# Reshaping a nanobody against a DUF4258 protein

The target was a DUF4258 domain-containing protein from Halorhodospira halochloris, and the binder was a 123-residue nanobody. All structures and binding effects described here were computed, not measured.

Target sequence: MLDQLRMAPTDLALATRVINTMAGSEETSVLFSRHARDRQRERGVHDAWVLDVLCRGAVTRADEPQAPHQHHTYRMRLDDAYDRVDVAVTILKERRLLIVTVI

Starting nanobody: QVQLQESGGGLVQPGGSLRLSCAASGDTSNIFPVGWYRQAPGHQRELVAVKYRSGYEDYTESVKGRFTISRDNARKMVYLQMNSLKPEDTAVYYCNALVFTVNGNTIKMRNYWGQGTQVTVSS

Co-folded model of the target and the binder:
Amino acid sequence: MLDQLRMAPTDLALATRVINTMAGSEETSVLFSRHARDRQRERGVHDAWVLDVLCRGAVTRADEPQAPHQHHTYRMRLDDAYDRVDVAVTILKERRLLIVTVI
Amino acid sequence: QVQLQESGGGLVQPGGSLRLSCAASGDTSNIFPVGWYRQAPGHQRELVAVKYRSGYEDYTESVKGRFTISRDNARKMVYLQMNSLKPEDTAVYYCNALVFTVNGNTIKMRNYWGQGTQVTVSS
């Protein structure tokens, strides 16, 4: 599935399935950039909320790679009426998800 | 560091009800979702029900309207109420918890499983 996404990196439905699957797997590490941690504190966004978005949220856009990241960054959200928190995540090799920021 | 123990399985006639219980012990503070899975002979283990920390629930299509997952955080219990049971529900049922561990800027997820409890629905 990840190989397929690398060939079609703007396929939002595929990106959603890849990230949801990875987030529920114990073989996956979720890494937070320092910027993402700062944003979590600013927004009062707990780790469990970020994980909820990864596990059952949907990708709403794919951003072109920006240094130092080599791959697209995906913006995800839950379609929930309460608070709107977007998670920007990029997929690294060796089953790692990097949280780039929380919006 | 989480231990899960199921109970409540047994033999029941079609149309009957059972309530499965799952007692959680250990470091339960970072359980993210809890769930019930089942495995019939010759089949892969399949998701039955999941309940997220947020309260969001989901069910496999074949049990919607008949099964209800619930959680009692004070007693560290997870339940599966199974109504209108059918022979097709016959399986070993497993309690599952997905637990996250925070180490600095890294989160790892780990699944914990109970031993399983047999549910048999037979006319």

Residues are numbered sequentially along each chain, without an antibody numbering scheme.

The nanobody's CDR3 loop lay along a target strand, with Asn105 and Ile107 making backbone-to-backbone hydrogen bonds to target Phe32 and Val30, respectively. The binder's own Phe32, in CDR1, joined Phe100, Ile107 and Met109 around Leu51 on a target helix. In CDR2, Tyr52, Ser54 and Tyr56 met target Arg56.

Each step made substitutions in the best design so far, called the template.

## Step 1: Y52W and N111H

What Y52W and N111H produced was tighter predicted binding. In CDR2, the larger ring of Trp52 kept the contact with target Arg56 and also reached Cys55. In CDR3, His111 retained the backbone hydrogen bond to target Glu26 and added packing against it. Either gain may have helped, and both substitutions entered the template.

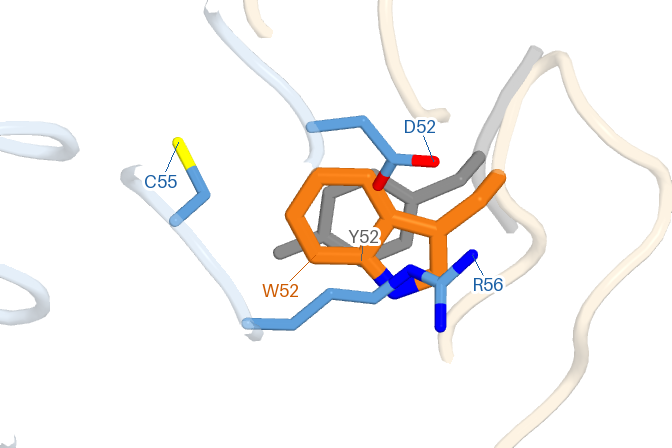
Y52W beside target Asp52, Cys55 and Arg56, with the old side chain gray, the new one orange and target residues blue. These views use one predicted model apiece and draw its polar contacts as dashes; the text counts only contacts that most of the models share.

## Step 2: F32G, W52P, Y56Q and G104L

For F32G, W52P, Y56Q and G104L, the predicted outcome was a large loss of affinity. The variant could not be placed reliably, leaving its contacts unknown. Removing three aromatic side chains that had rested on the target helix, between Ala48 and Arg56, was a plausible cause.

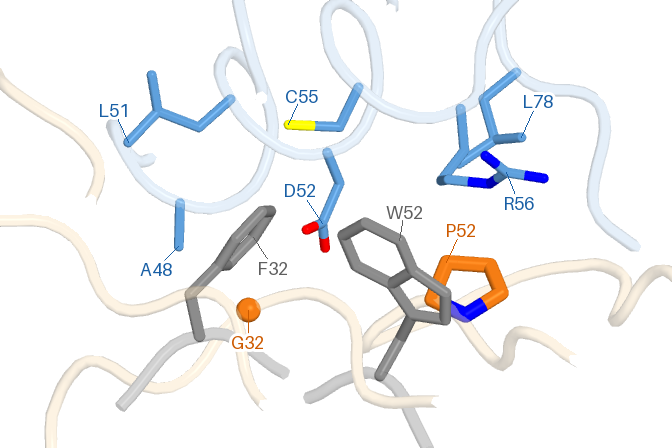
F32G and W52P near target Ala48, Leu51, Asp52, Cys55 and Arg56.

## Step 3: L98E, F100L and R110G

The binder with L98E, F100L and R110G was a far weaker predicted hit than the template, with no dependable binding geometry. In the template's CDR3, Leu98 had grazed target Gly24, Phe100 had covered Ala48 and Leu51, and Arg110 had leaned on Glu26. The new charge, the lost ring or glycine's flexibility could each have hurt.

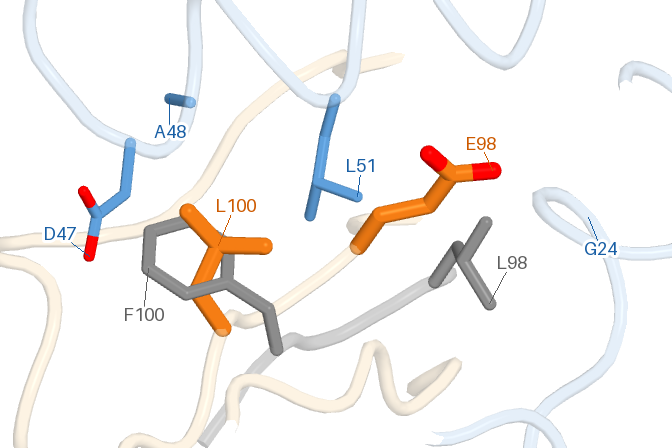
F100L and L98E with target Gly24, Asp47, Ala48 and Leu51.

## Step 4: L98M, G104R and T106L

In silico, the affinity of the L98M, G104R and T106L variant was on par with the template. Within CDR3, Leu106 settled more fully against target Ser29 and Leu31, while Met98 only brushed the surface. Arg104 kept the hydrogen bond to target Arg37, which used the binder's backbone. The extra packing brought no net benefit, and the template stayed.

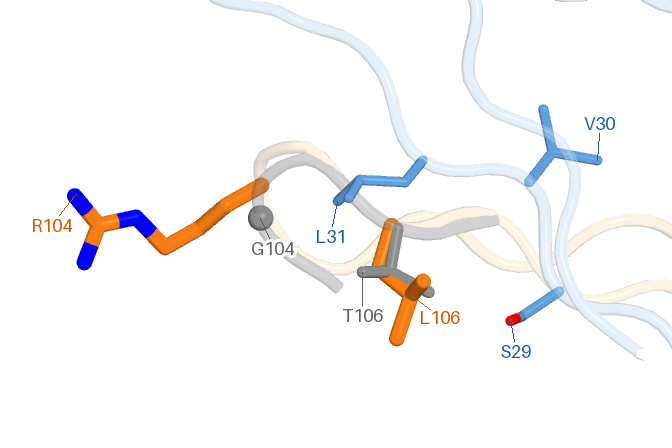
T106L and G104R with target Ser29, Val30 and Leu31.

## Step 5: S29T, F32L and R53Q

The computed affinity of the S29T, F32L and R53Q variant, set against the template, came out ahead. In CDR1, Leu32 held on to target Ala48 and Leu51 but gave up Asp52 and Cys55. Binder Thr29 made no lasting contact, and Gln53, like the arginine before it, only skimmed target Ala48.

Elsewhere, binder Trp52, Phe100 and Met109 gained packing on target Asp52, Asp47 and Ala23, respectively. The smaller leucine may have let its neighbors settle closer, although its effect was not isolated. All three substitutions were carried forward.

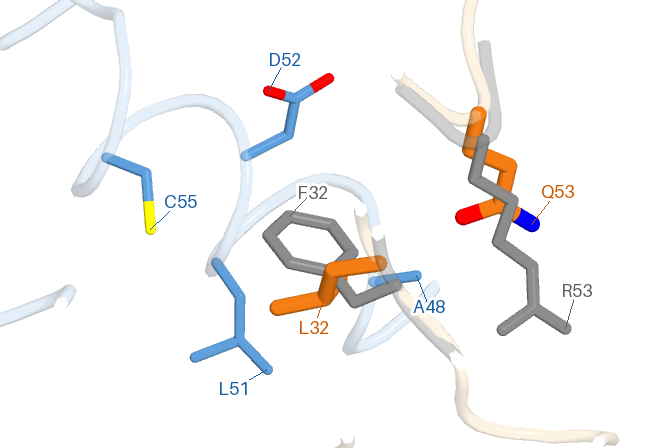
F32L and R53Q near target Ala48, Leu51, Asp52 and Cys55.

## Step 6: Y56L and R110F

Modelled binding after Y56L and R110F was far worse than that of the template, and no trustworthy complex emerged. Binder Tyr56 had lain against target Arg56, and binder Arg110 against target Glu26. Purely hydrophobic replacements may have been poor partners for these charged residues.

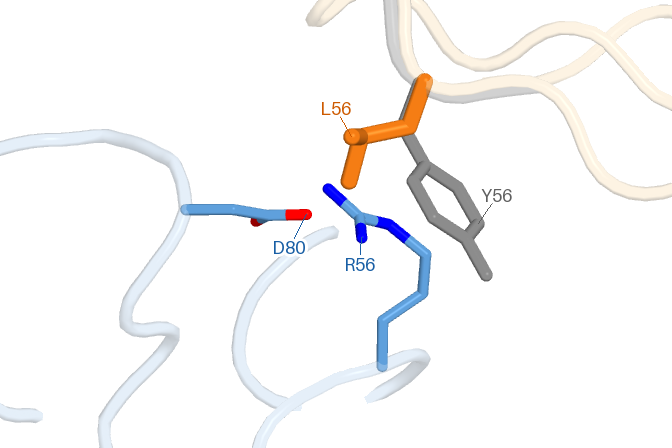
Y56L near target Arg56 and Asp80, with the variant laid onto the earlier design's pose.

## Step 7: L32M, F100A, N105S and R110K

Together, L32M, F100A, N105S and R110K produced much weaker predicted binding, and the variant's placement was uncertain. Alanine removed the Phe100 ring that had covered target Asp47, Ala48 and Leu51. That was a reasonable suspect, but the other substitutions also altered residues touching the target's helix, strand and Glu26 loop.

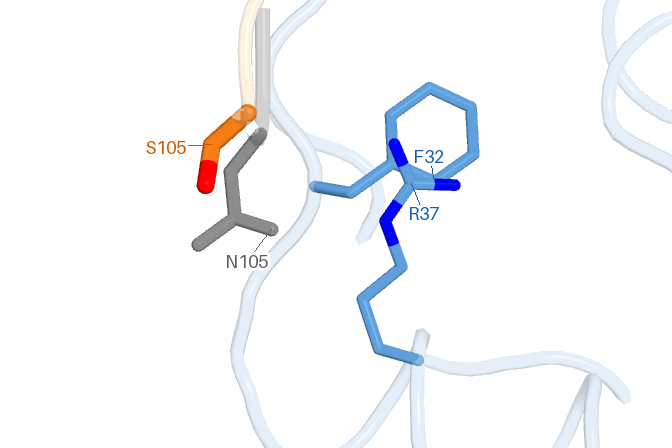
N105S beside target Phe32 and Arg37.

## Step 8: T101N, T106V, K108N and R110K

For T101N, T106V, K108N and R110K, all in CDR3, the prediction was a gain of affinity. Lys108 had simply rested on target Ser29, whereas Asn108 hydrogen-bonded to it and to the backbone of Thr28. A short amide, able to donate and accept hydrogen bonds, seemed well suited to this polar spot.

Binder Asn101 had no stable contact, Val106 remained peripheral, Lys110 eased away from target Glu26, and Phe100 lost its packing on target Asp47. The new hydrogen bonds offered the likeliest explanation, but the four substitutions were tested, and adopted, as a group.

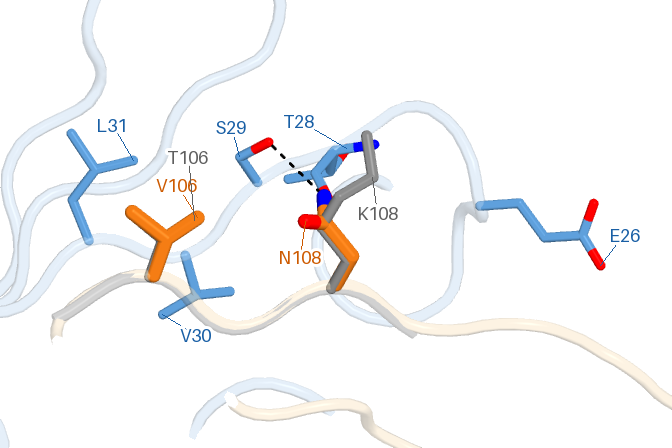
K108N and T106V along target Glu26, Thr28, Ser29, Val30 and Leu31.

## Step 9: Y56D and M109Y

The binder with Y56D and M109Y was predicted to be a hit comparable to the template. Asp56 formed a salt bridge with target Arg56, and Tyr109 spread beyond target Ala23 and Leu51 to Gly24, Ser25 and Val30. However, binder Trp52 lost its packing on target Asp52, as did His111 on Glu26. Gains and losses may have cancelled, and neither substitution was kept.

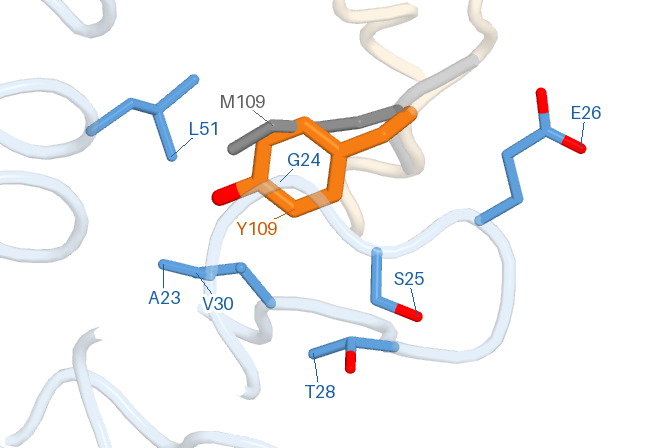
M109Y among target Ala23, Gly24, Ser25, Val30 and Leu51.

## Step 10: L98T and V102S

In silico, the affinity of the L98T and V102S variant declined relative to the template. Thr98 lost a faint contact with target Gly24, while Ser102 stayed at the fringe of target Arg37 and Asp47. These contacts explained little; the more hydrophobic originals may have supported CDR3's shape.

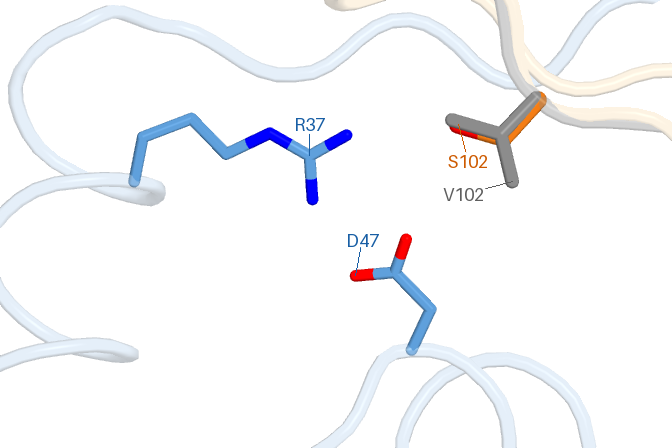
V102S near target Arg37 and Asp47.

## Step 11: F100V, N105M, N108Y and H111N

With F100V, N105M, N108Y and H111N, computed affinity came out far behind the template's, and the binding mode was unresolved. The substitutions shrank a side chain covering target Ala48 and Leu51 and removed the amides that had bonded to target Arg37, Thr28 and Ser29. Several CDR3 anchors were probably weakened at once.

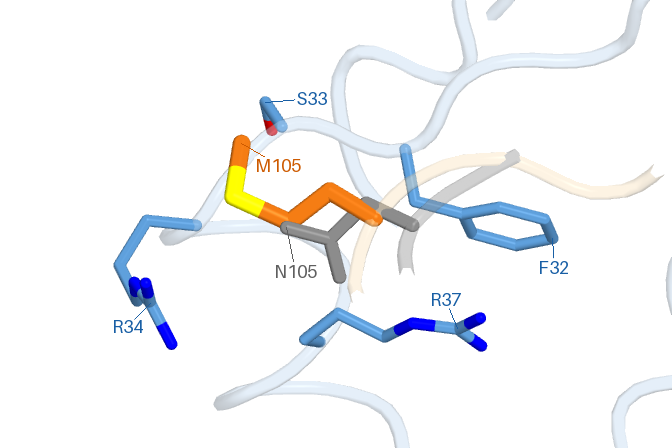
N105M with target Phe32, Ser33, Arg34 and Arg37.

## Step 12: Y56P and N105S

Predicted binding after Y56P and N105S was worse than that of the template. Pro56 no longer held target Arg56. Ser105 preserved the backbone pairing with target Phe32 but lost the packing there and the hydrogen bond to Arg37, perhaps because serine was too short. Either site could have accounted for the decline.

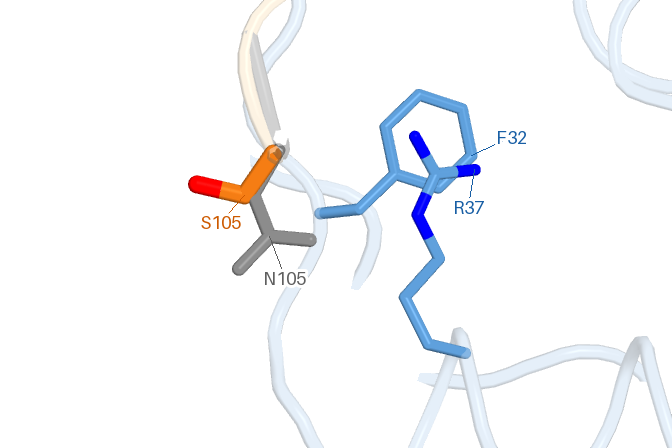
N105S next to target Phe32 and Arg37.

## Step 13: S54T and N108G

What S54T and N108G produced was weaker modelled binding. In CDR2, Thr54 gained packing on target Tyr82. In CDR3, Gly108 had no side chain to bond with target Thr28 and Ser29, and that loss apparently outweighed any benefit from threonine.

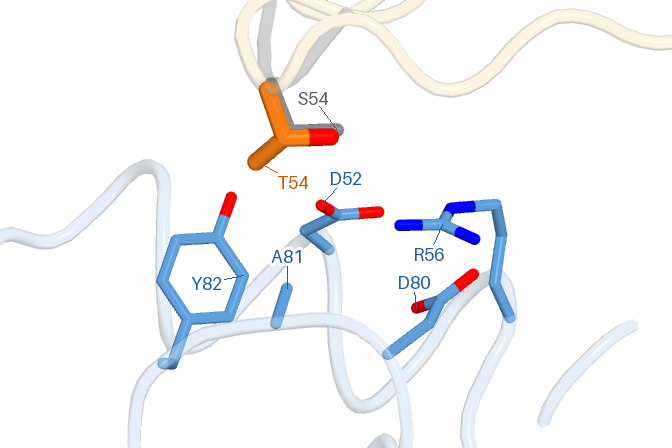
S54T near target Asp52, Arg56 and Tyr82.

## Step 14: L32F and G104S

For L32F and G104S, the predicted outcome was a steep loss of affinity. Ser104 kept the backbone hydrogen bond to target Arg37. The restored binder Phe32 reached target Asp52, while binder Trp52 lost that contact, reversing a shift seen in step 5. This suggested competition for space, although the contacts did not explain so large a drop.

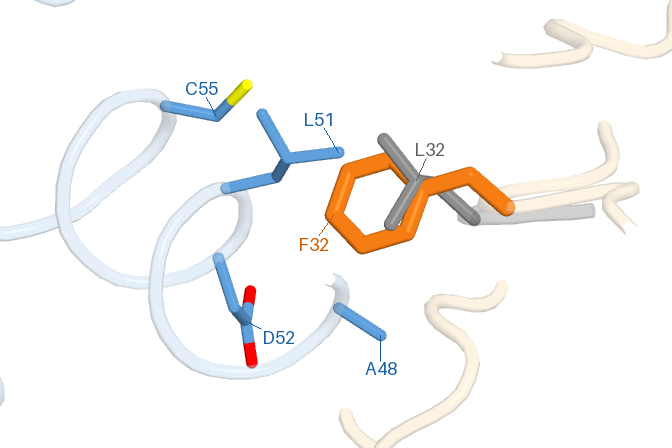
L32F against target Ala48, Leu51, Asp52 and Cys55.

## Step 15: L32E and N105M

The binder with L32E and N105M was modelled as a far weaker hit than the template. Glu32 traded hydrophobic packing for a negative charge near target Asp52, where repulsion was likely. Met105 kept the backbone pairing and lay against target Arg34 and Arg37, but lost asparagine's hydrogen bond to Arg37. Binder Asn108 also lost its bond to target Thr28.

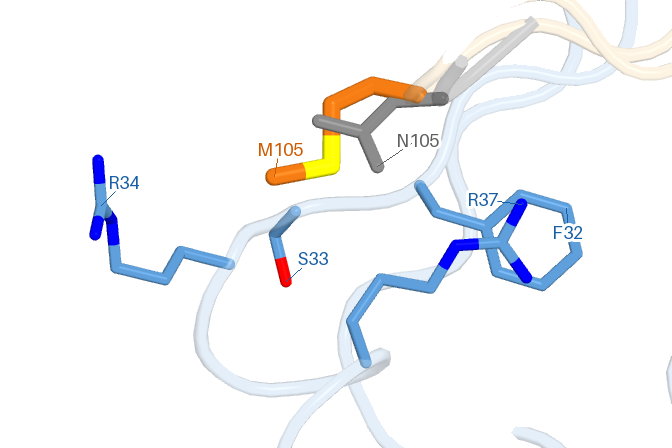
N105M beside target Phe32, Ser33, Arg34 and Arg37.

## Step 16: S54N, L98G and N108Q

In silico, the affinity of the S54N, L98G and N108Q variant fell far below the template's. The longer Gln108 still bonded to target Ser29 but missed the Thr28 backbone. Asn54 remained marginal, and Gly98 lost touch with target Gly24. These changes seemed small for such a loss, so glycine may also have loosened CDR3.

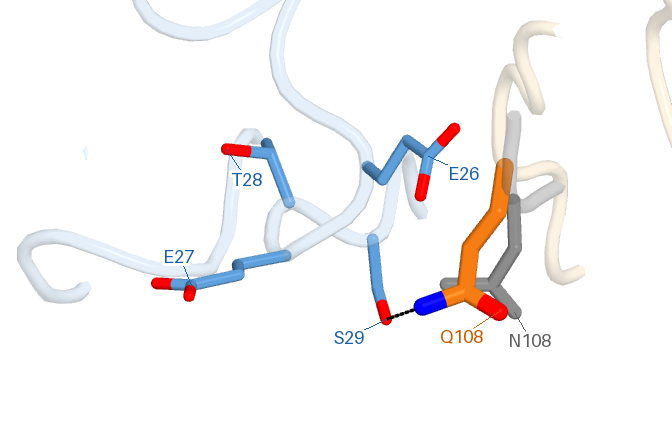
N108Q near target Glu26, Glu27, Thr28 and Ser29.

## The final design

The best design was the template from step 8, carrying S29T, F32L, Y52W, R53Q, T101N, T106V, K108N, R110K and N111H. Its predicted binding was far better than the starting nanobody's, and its interface was modelled with confidence.

Final sequence: QVQLQESGGGLVQPGGSLRLSCAASGDTTNILPVGWYRQAPGHQRELVAVKWQSGYEDYTESVKGRFTISRDNARKMVYLQMNSLKPEDTAVYYCNALVFNVNGNVINMKHYWGQGTQVTVSS

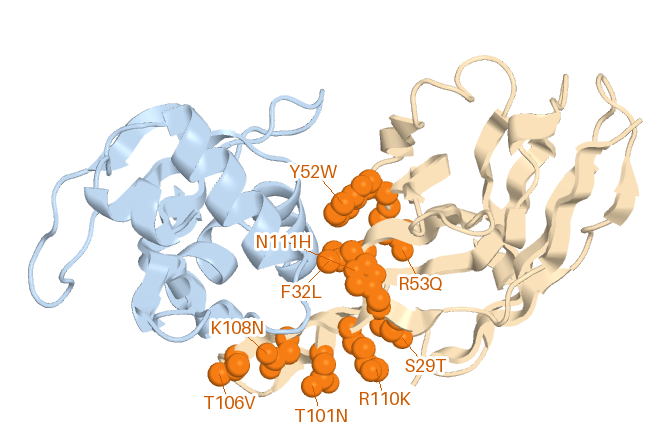
The whole final complex, with the target pale blue, the binder pale orange and side chains that differ from the start as orange spheres.

## What this target wants from a binder

The predictions favored a CDR3 paired with the target strand through the backbones of Asn105 and Ile107, flanked by backbone bonds from Gly104 to target Arg37 and from His111 to target Glu26. Asparagine suited binder position 105, reaching target Arg37, and position 108, reaching Thr28 and Ser29.

Around target Leu51, they favored a hydrophobic cluster of binder Leu32, Phe100, Met109 and the never-varied Ile107. Farther along the helix, binder Trp52 covered target Asp52, Cys55 and Arg56. Binder Tyr56 also met Arg56, and aspartate was tolerated in its place alongside M109Y.

The predictions disfavored variants with an acid or a restored ring at binder position 32, smaller residues at 100, replacements for Asn105 or Asn108, or glycine or polar residues at 98. Because substitutions always came in groups, these preferences remained inferences. Overall, preserving the helix packing and strand hydrogen bonds appeared to matter more than simply adding contacts.